# Designing a minibinder against hydroxymyristoyl-ACP dehydratase

The target is hydroxymyristoyl-ACP dehydratase from Pseudomonadota.

Target sequence: MPEQARWQTIAADHPALPGHFPGNPIVPGVVLLSQVWDAVCREAGTPLHCTGWPSVKFLAPLLPGVPFRVDVEFGAAQSAKFVCRTAAGTIAQGSVRFSGEKT

Starting binder sequence: SEAADAVEQLLFAGAGRGSEKVREAFEELVELVDESELKKLLSQMRRKYKGNKNVDSASKALLKIFRELKQ

Predicted structure:
């Protein structure tokens, strides 16, 4: 079983990502959050229903093709904390709420 | 419209800038539209930015997150 198969890249292959705001292509925040949600469900072992994102901080830009990982820690019932990082450090962190049963 | 502005912001806001605004726009959008209305807005944005693969990718991501939140 691959223990560290969490490293991934955003699938956008073109430098024309929506980075027209100040000129550098940057992965959109909503795209990164969709990967966070995928990781939460994967770690839970079952499909969950997202009920909110009470805390989200984007700390550094993510460029297309740069490897990143999503680390998930289940805490209080129906919530999880997440940290997204690259080799250079943390790029996003926060928490997500959900309904359904973690298995 | 307010909903259309929120969708456009979410499609173009990058990770690492305006982070609070991205979350706020997303949660506000959830309050303003249902899935059918979101699909219409996303279709409009994909037409407005025809040929932009990043708009296509971000649109799919936004719809996915929206559905997960509404379920």
């Amino acid at each position: 079983m691959p223990e560290q198969a969490r490293w991934q890249t955003i699938a956008a292959d073109h430098p024309a990502l929506p980075g027209h705001f100040p000129g550098n292509p940057i992965v959109p925040g909503v795209v990164l959050l969709s990967q966070v949600w995928d990781a939460v469900c994967r770690e839970a072992g079952t499909p969950l229903h997202c009920t909110g994102w009470p805390s989200v901080k984007f700390l550094a830009p993510l460029l297309p093709g740069v490897p990143f990982r999503v680390d998930v820690e289940f805490g209080a019932a129906q919530s999880a904390k997440f940290v997204c990082r690259t080799a250079a450090g943390t790029i996003a962190q926060g928490s997500v709420r959900f309904s359904g049963e973690k298995t | 419209s307010e909903a259309a502005d929120a969708v456009e912001q979410l499609l173009f806001a990058g990770a690492g800038r305006g982070s609070e605004k991205v979350r706020e726009a997303f949660e506000e959008l959830v309050e303003l539209v249902d899935e059918s209305e979101l699909k219409k807005l996303l279709s409009q944005m994909r037409r407005k930015y025809k040929g932009n693969k990043n708009v296509d990718s971000a649109s799919k991501a936004l719809l996915k997150i929206f559905r997960e939140l509404k379920q």

All structures and binding outcomes here are computed predictions, and none has been measured at the bench.

## Leucine 10 to lysine, leucine 62 to serine

The variant carrying Lys10 and Ser62 is predicted to bind less tightly than the starting design. Both substitutions make helical leucines polar, but neither binder can be placed reliably on the target, so contacts offer no explanation.

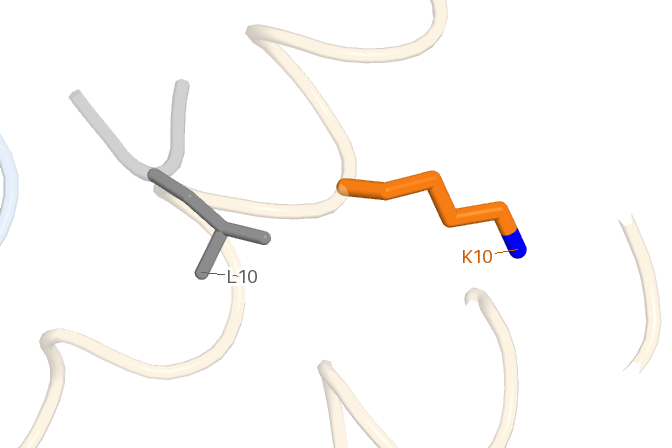
Leucine 10 to lysine, with the old binder overlaid on the new pose and no target residue near enough to draw; close-ups show old side chains gray, new ones orange and target residues blue. The close-ups each come from a single predicted structure, whose polar contacts are dashed; the text counts only contacts that most of the models share.

## Valine 30 to lysine, leucine 69 to methionine

Predicted binding with Lys30 and Met69 far outperforms the starting design. A defined complex now appears: Lys30, in the binder's second helix, hydrogen-bonds to the backbone of target Thr51, and Met69, in the fourth, rests against target Cys50. A long amine-tipped chain and a flexible nonpolar one plausibly anchor this strand together. Both carry forward as the best design so far.

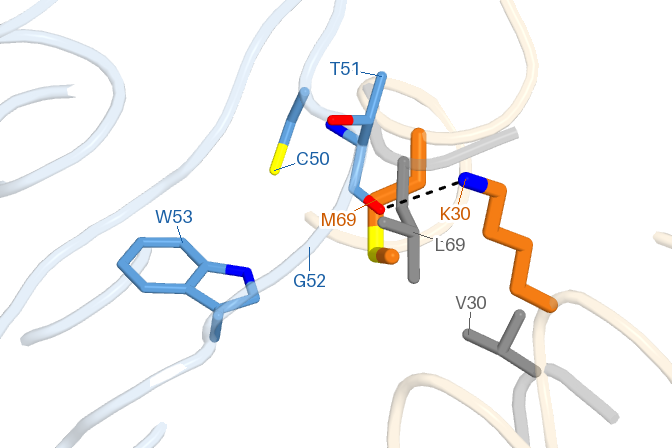
Valine 30 to lysine and leucine 69 to methionine, with target Cys50, Thr51, Gly52 and Trp53.

## Asparagine 54 to aspartate

With Asp54, the binder is expected to fall far short of the best design so far. Asn54, in the fourth helix, lies against target Pro28, whereas the variant has no dependable placement. The shapes are nearly identical, which points to the negative charge or the loss of a hydrogen-bond donor.

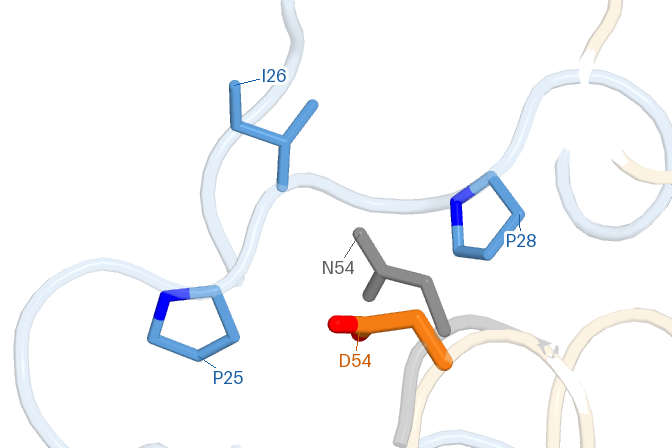
Asparagine 54 to aspartate, overlaid on the earlier pose, with target Pro25, Ile26 and Pro28.

## Glycine 14 to asparagine, lysine 50 to proline

As for Asn14 with Pro50, the modelled binding is tighter than in the best design so far. Both sit in binder loops. Gly14 only grazes target Phe58, while Asn14 meets target Ile26 and hydrogen-bonds to the Val27 backbone. Position 50 makes no lasting target contact either way. The new amide is the likelier contributor, although proline might help by stiffening its loop. Both are kept.

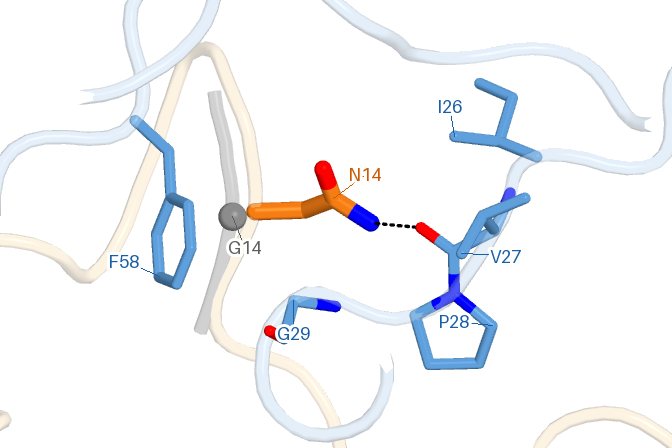
Glycine 14 to asparagine, with target Ile26, Val27, Pro28, Gly29 and Phe58.

## Alanine 15 to serine, arginine 23 to tryptophan

The complex with Ser15 and Trp23 is predicted to be much weaker than the best design so far. Loop residue Ala15 touches target Phe58, Ala60 and Pro61; serine retains only Phe58. In the second helix, position 23 trades target Pro54 for Val56. The binder shifts, and despite new contacts elsewhere, Asn14 and Ser19 lose their hydrogen bonds to the target backbone. Either the hydroxyl or the bulky indole could be responsible.

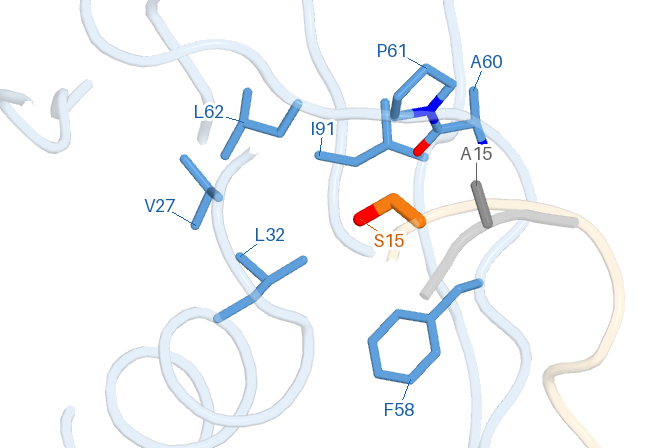
Alanine 15 to serine, with target residues including Phe58, Ala60 and Pro61.

## Alanine 61 to valine

The Val61 variant's computed binding falls far below the best design so far. Ala61, in the fourth helix, fits against target Val30 and Val31, and with valine the docking becomes uncertain. There is probably no room for a branched side chain, even a nonpolar one.

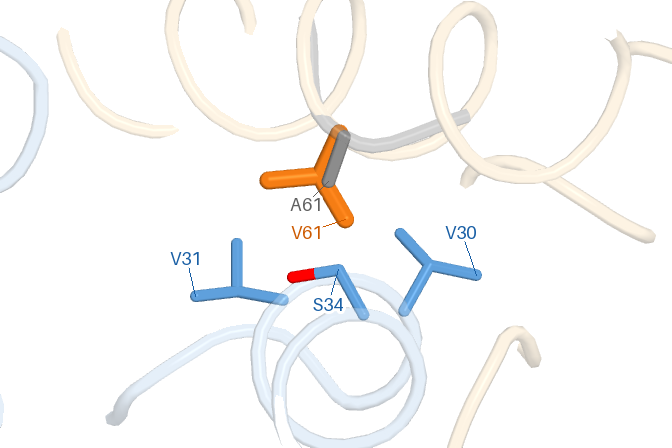
Alanine 61 to valine, overlaid on the earlier pose, with target Val30, Val31 and Ser34.

## Asparagine 54 to arginine, glutamate 68 to aspartate

With Arg54 and Asp68 included, the binder is predicted to trail the best design so far by a wide margin. Arg54 still meets target Pro28. Asp68, in the fourth helix, keeps glutamate's packing and hydrogen bond with target Trp37 but loses its backbone hydrogen bonds to His49 and Cys50. Binder Asn14 and Ala15 also lose contacts, while Arg17, Val22 and Arg23 gain some. The changes are too widespread to pin on either substitution.

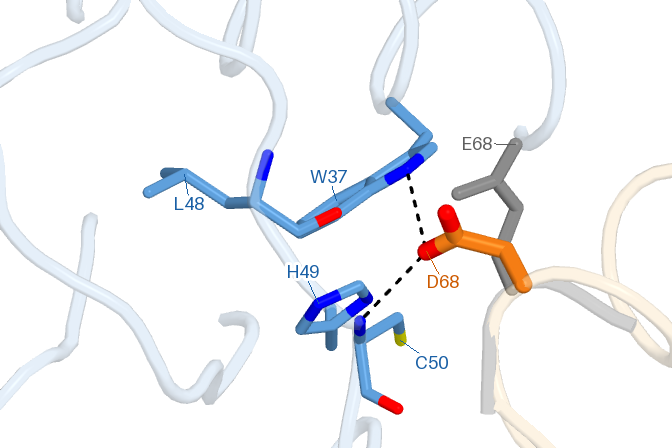
Glutamate 68 to aspartate, with target Trp37, Leu48, His49 and Cys50.

## Alanine 15 to proline, arginine 23 to histidine

For Pro15 with His23, the prediction is looser binding than the best design so far. Locally both gain: proline adds target Leu59, and histidine adds packing and a hydrogen bond to the backbone at target Trp53. However, Asn14 and Ser19 again lose their bonds to the target backbone, and Gln71 leaves target His49. Those losses may outweigh the gains.

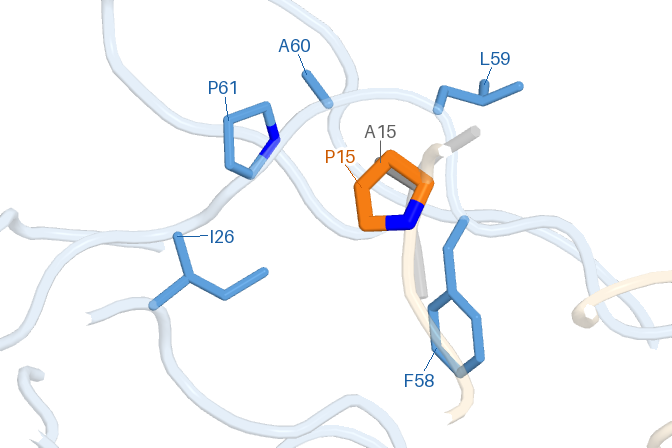
Alanine 15 to proline, with target Ile26, Phe58, Leu59, Ala60 and Pro61.

## Alanine 13 to aspartate, arginine 23 to lysine

The complex with Asp13 and Lys23 is modelled as much weaker than the best design so far. Loop residue Ala13 pairs its backbone with target Gly29 and touches Phe58, and Arg23 lies on target Pro54; the variant has no trustworthy placement. A carboxylate beside an aromatic ring seems the harsher change, but it is not tested alone.

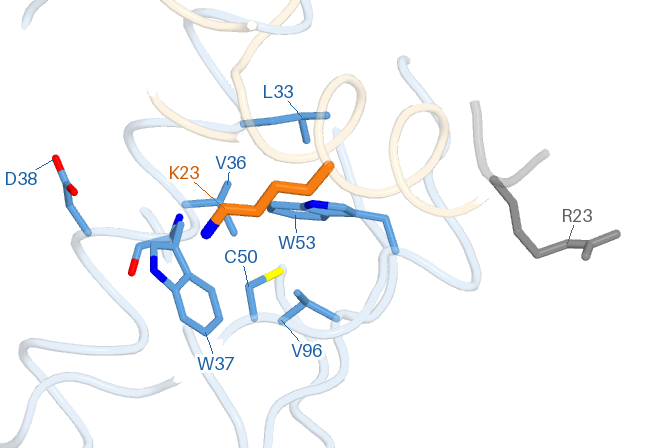
Arginine 23 to lysine, overlaid on the earlier pose, with target residues including Leu33, Trp37 and Trp53.

## Phenylalanine 26 to histidine, lysine 64 to tyrosine

Predicted binding with His26 and Tyr64 greatly underperforms the best design so far. Phe26, in the second helix, covers target Leu33 and Trp53, while Lys64, in the fourth, forms a salt bridge with target Asp38. The variant cannot be positioned with confidence, plausibly because it weakens a hydrophobic contact and removes a charge pair at once.

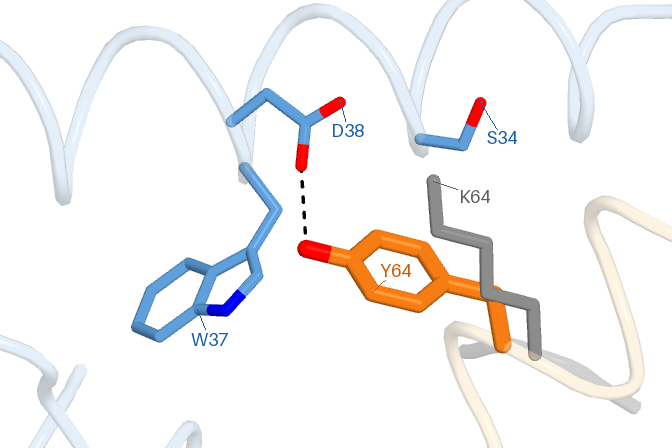
Lysine 64 to tyrosine, with target Ser34, Trp37 and Asp38.

## Lysine 64 to arginine, methionine 69 to alanine

Carrying Arg64 and Ala69, the binder is expected to do far worse than the best design so far. Arginine preserves the bridge to target Asp38, but where Met69 reaches target Cys50 and Trp53, alanine merely brushes His49 and Cys50. The binder moves, Phe26 leaves target Leu33, and Glu68 loses its backbone pairing with Cys50. Lost nonpolar bulk is a likely contributor.

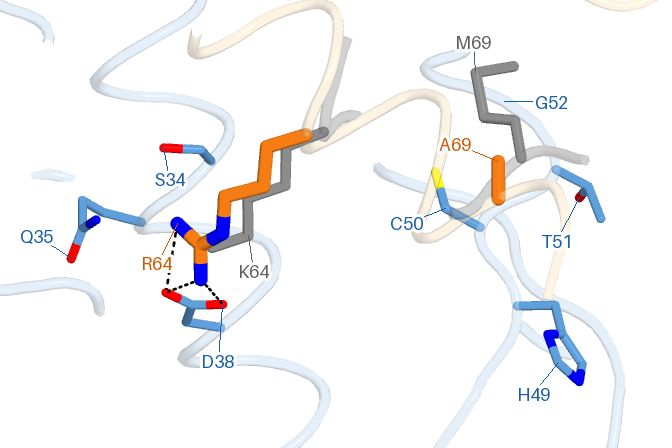
Lysine 64 to arginine and methionine 69 to alanine, with target residues including Asp38, His49 and Cys50.

## Serine 19 to alanine, glutamate 68 to serine

As for Ala19 with Ser68, predicted binding roughly matches the best design so far, which stays unchanged. In the second helix, Ala19 touches target Phe58 but gives up serine's hydrogen bond to that backbone and its contact with Lys57. Ser68 loses hydrogen bonds to target Trp37 and His49 yet retains Trp37 packing and the Cys50 backbone pairing. Either the lost bonds matter little or the substitutions offset each other.

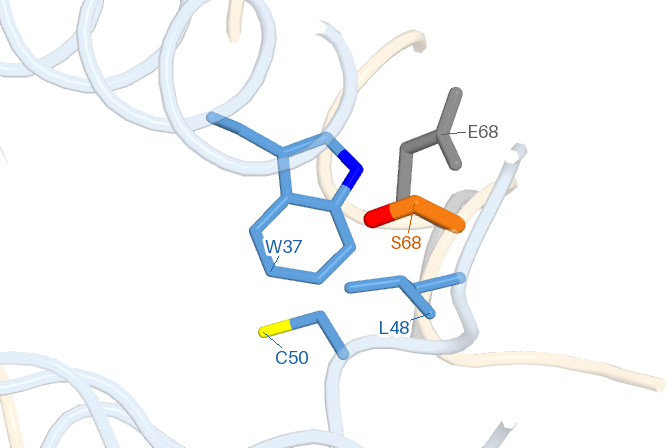
Glutamate 68 to serine, with target Trp37, Leu48 and Cys50.

## Serine 19 to proline, alanine 58 to glycine

The complex with Pro19 and Gly58 is predicted to be far looser than the best design so far. Ser19 bonds to the target's Phe58 backbone and Ala58, in the fourth helix, touches target Pro28; the variant has no reliable docking. Proline removes the hydroxyl, glycine removes the methyl, and either could unsettle its helix.

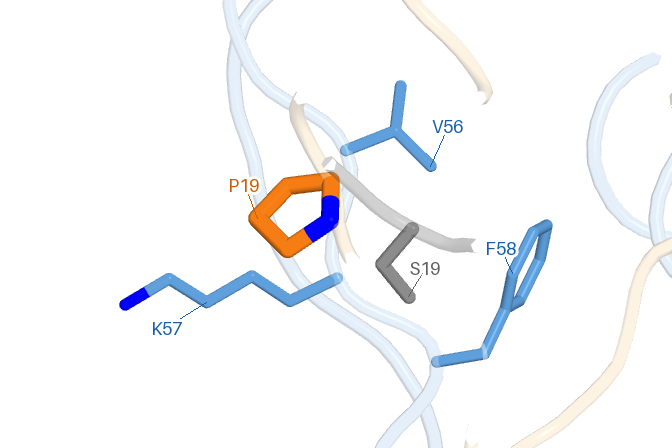
Serine 19 to proline, with target Val56, Lys57 and Phe58.

## Asparagine 14 to serine, alanine 15 to proline

Computed binding with Ser14 and Pro15 is weaker than in the best design so far. Proline again adds target Leu59, but serine only skims Phe58, giving up asparagine's hold on target Ile26 and Val27. This fits a useful role for Asn14, although proline could carry its own cost.

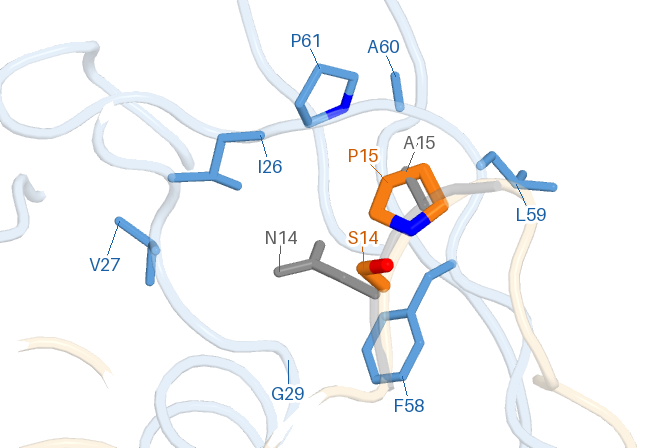
Asparagine 14 to serine and alanine 15 to proline, with target residues including Ile26, Val27, Phe58 and Leu59.

## Glutamate 68 to alanine

With Ala68, the binder is predicted to outbind the best design so far. Like serine, alanine loses the hydrogen bonds to target Trp37 and His49 while keeping Trp37 packing and the Cys50 backbone pairing. Binder Arg23 and Ile65 now reach target Trp53, with Ile65 leaving Val30. A small, uncharged, helix-friendly residue may let the binder settle better. The substitution is kept.

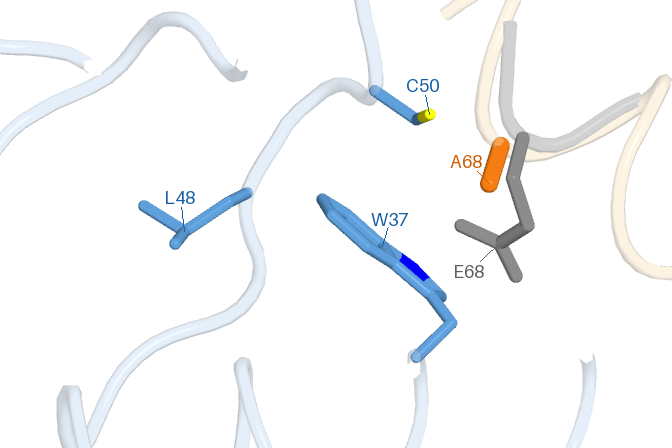
Glutamate 68 to alanine, with target Trp37, Leu48 and Cys50.

## Leucine 10 to methionine, lysine 64 to arginine

For Met10 with Arg64, modelled binding is looser than in the best design so far. Position 10, in the first helix, still touches target Val30, and the Asp38 salt bridge survives. Only Arg23's contact with target Trp53 is lost, so the contacts explain little.

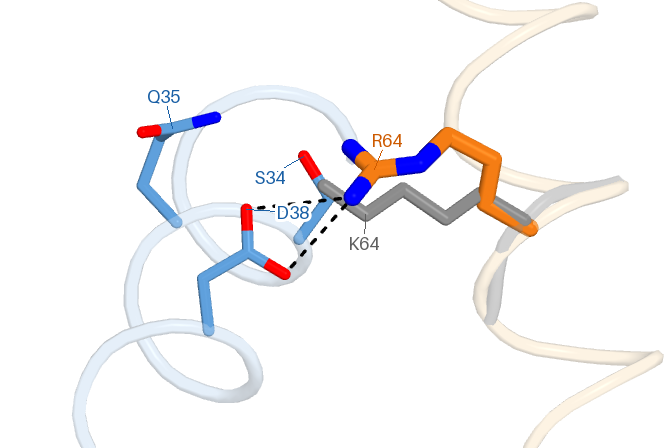
Lysine 64 to arginine, with target Ser34, Gln35 and Asp38.

## Alanine 61 to threonine

The complex with Thr61 is predicted to bind much less tightly than the best design so far. Alanine's fit against target Val30 and Val31 gives way to an uncertain placement. Threonine and valine differ in polarity but share a branched shape, which suggests crowding in both cases.

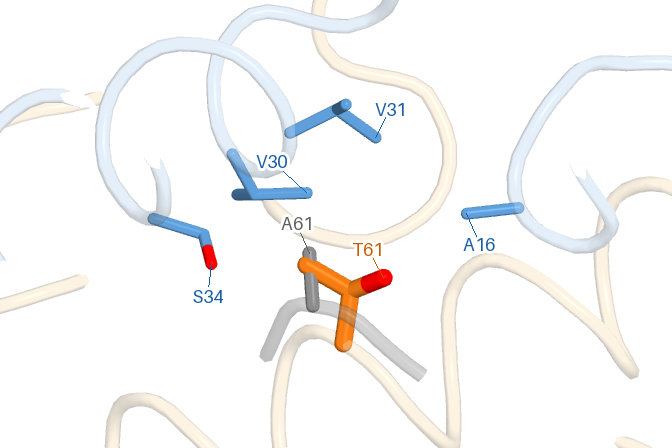
Alanine 61 to threonine, overlaid on the earlier pose, with target Ala16, Val30, Val31 and Ser34.

## What the predictions favor

The best design overall carries Asn14, Lys30, Pro50, Ala68 and Met69. It has a confidently modelled interface and is predicted to bind far better than the starting design.

Final binder sequence: SEAADAVEQLLFANAGRGSEKVREAFEELKELVDESELKKLLSQMRRKYPGNKNVDSASKALLKIFRAMKQ

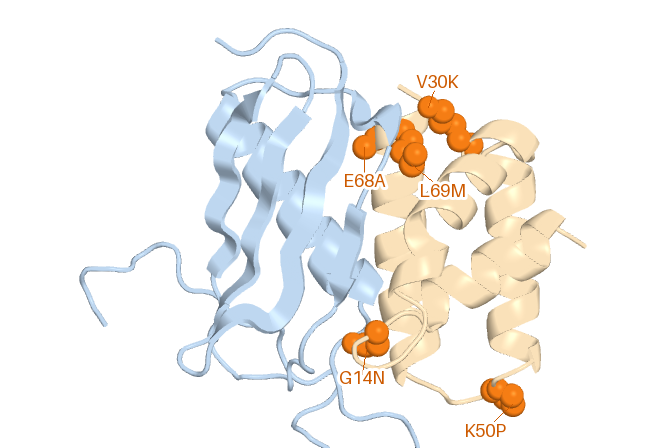
The final complex, with the target pale blue, the binder pale orange and side chains that differ from the start as orange spheres.

The predictions favor nonpolar cover for the target's Leu33, Cys50 and Trp53, supplied by binder Phe26, Ile65 and Met69. Around this, polar side chains bond to exposed target backbone: Asn14 to Val27, Lys30 to Thr51, Asn54 to Ile26 and the possibly dispensable Ser19 to Phe58. Binder Lys64 pairs with target Asp38, and Arg23 lies across target Trp53 and Pro54.

Close approaches favor small residues: binder Ala13 and Ala15 by target Phe58, Ala58 by Pro28, Ala61 by Val30 and Val31, and Ala68 by Trp37. The clearest things to avoid, each tested alone, are branching at binder position 61 and aspartate at 54, and glutamate at 68 is less favorable than alanine. Paired substitutions also caution, less firmly, against charge at 13, polarity at 26, shrinking 69, and proline at 15 or 19.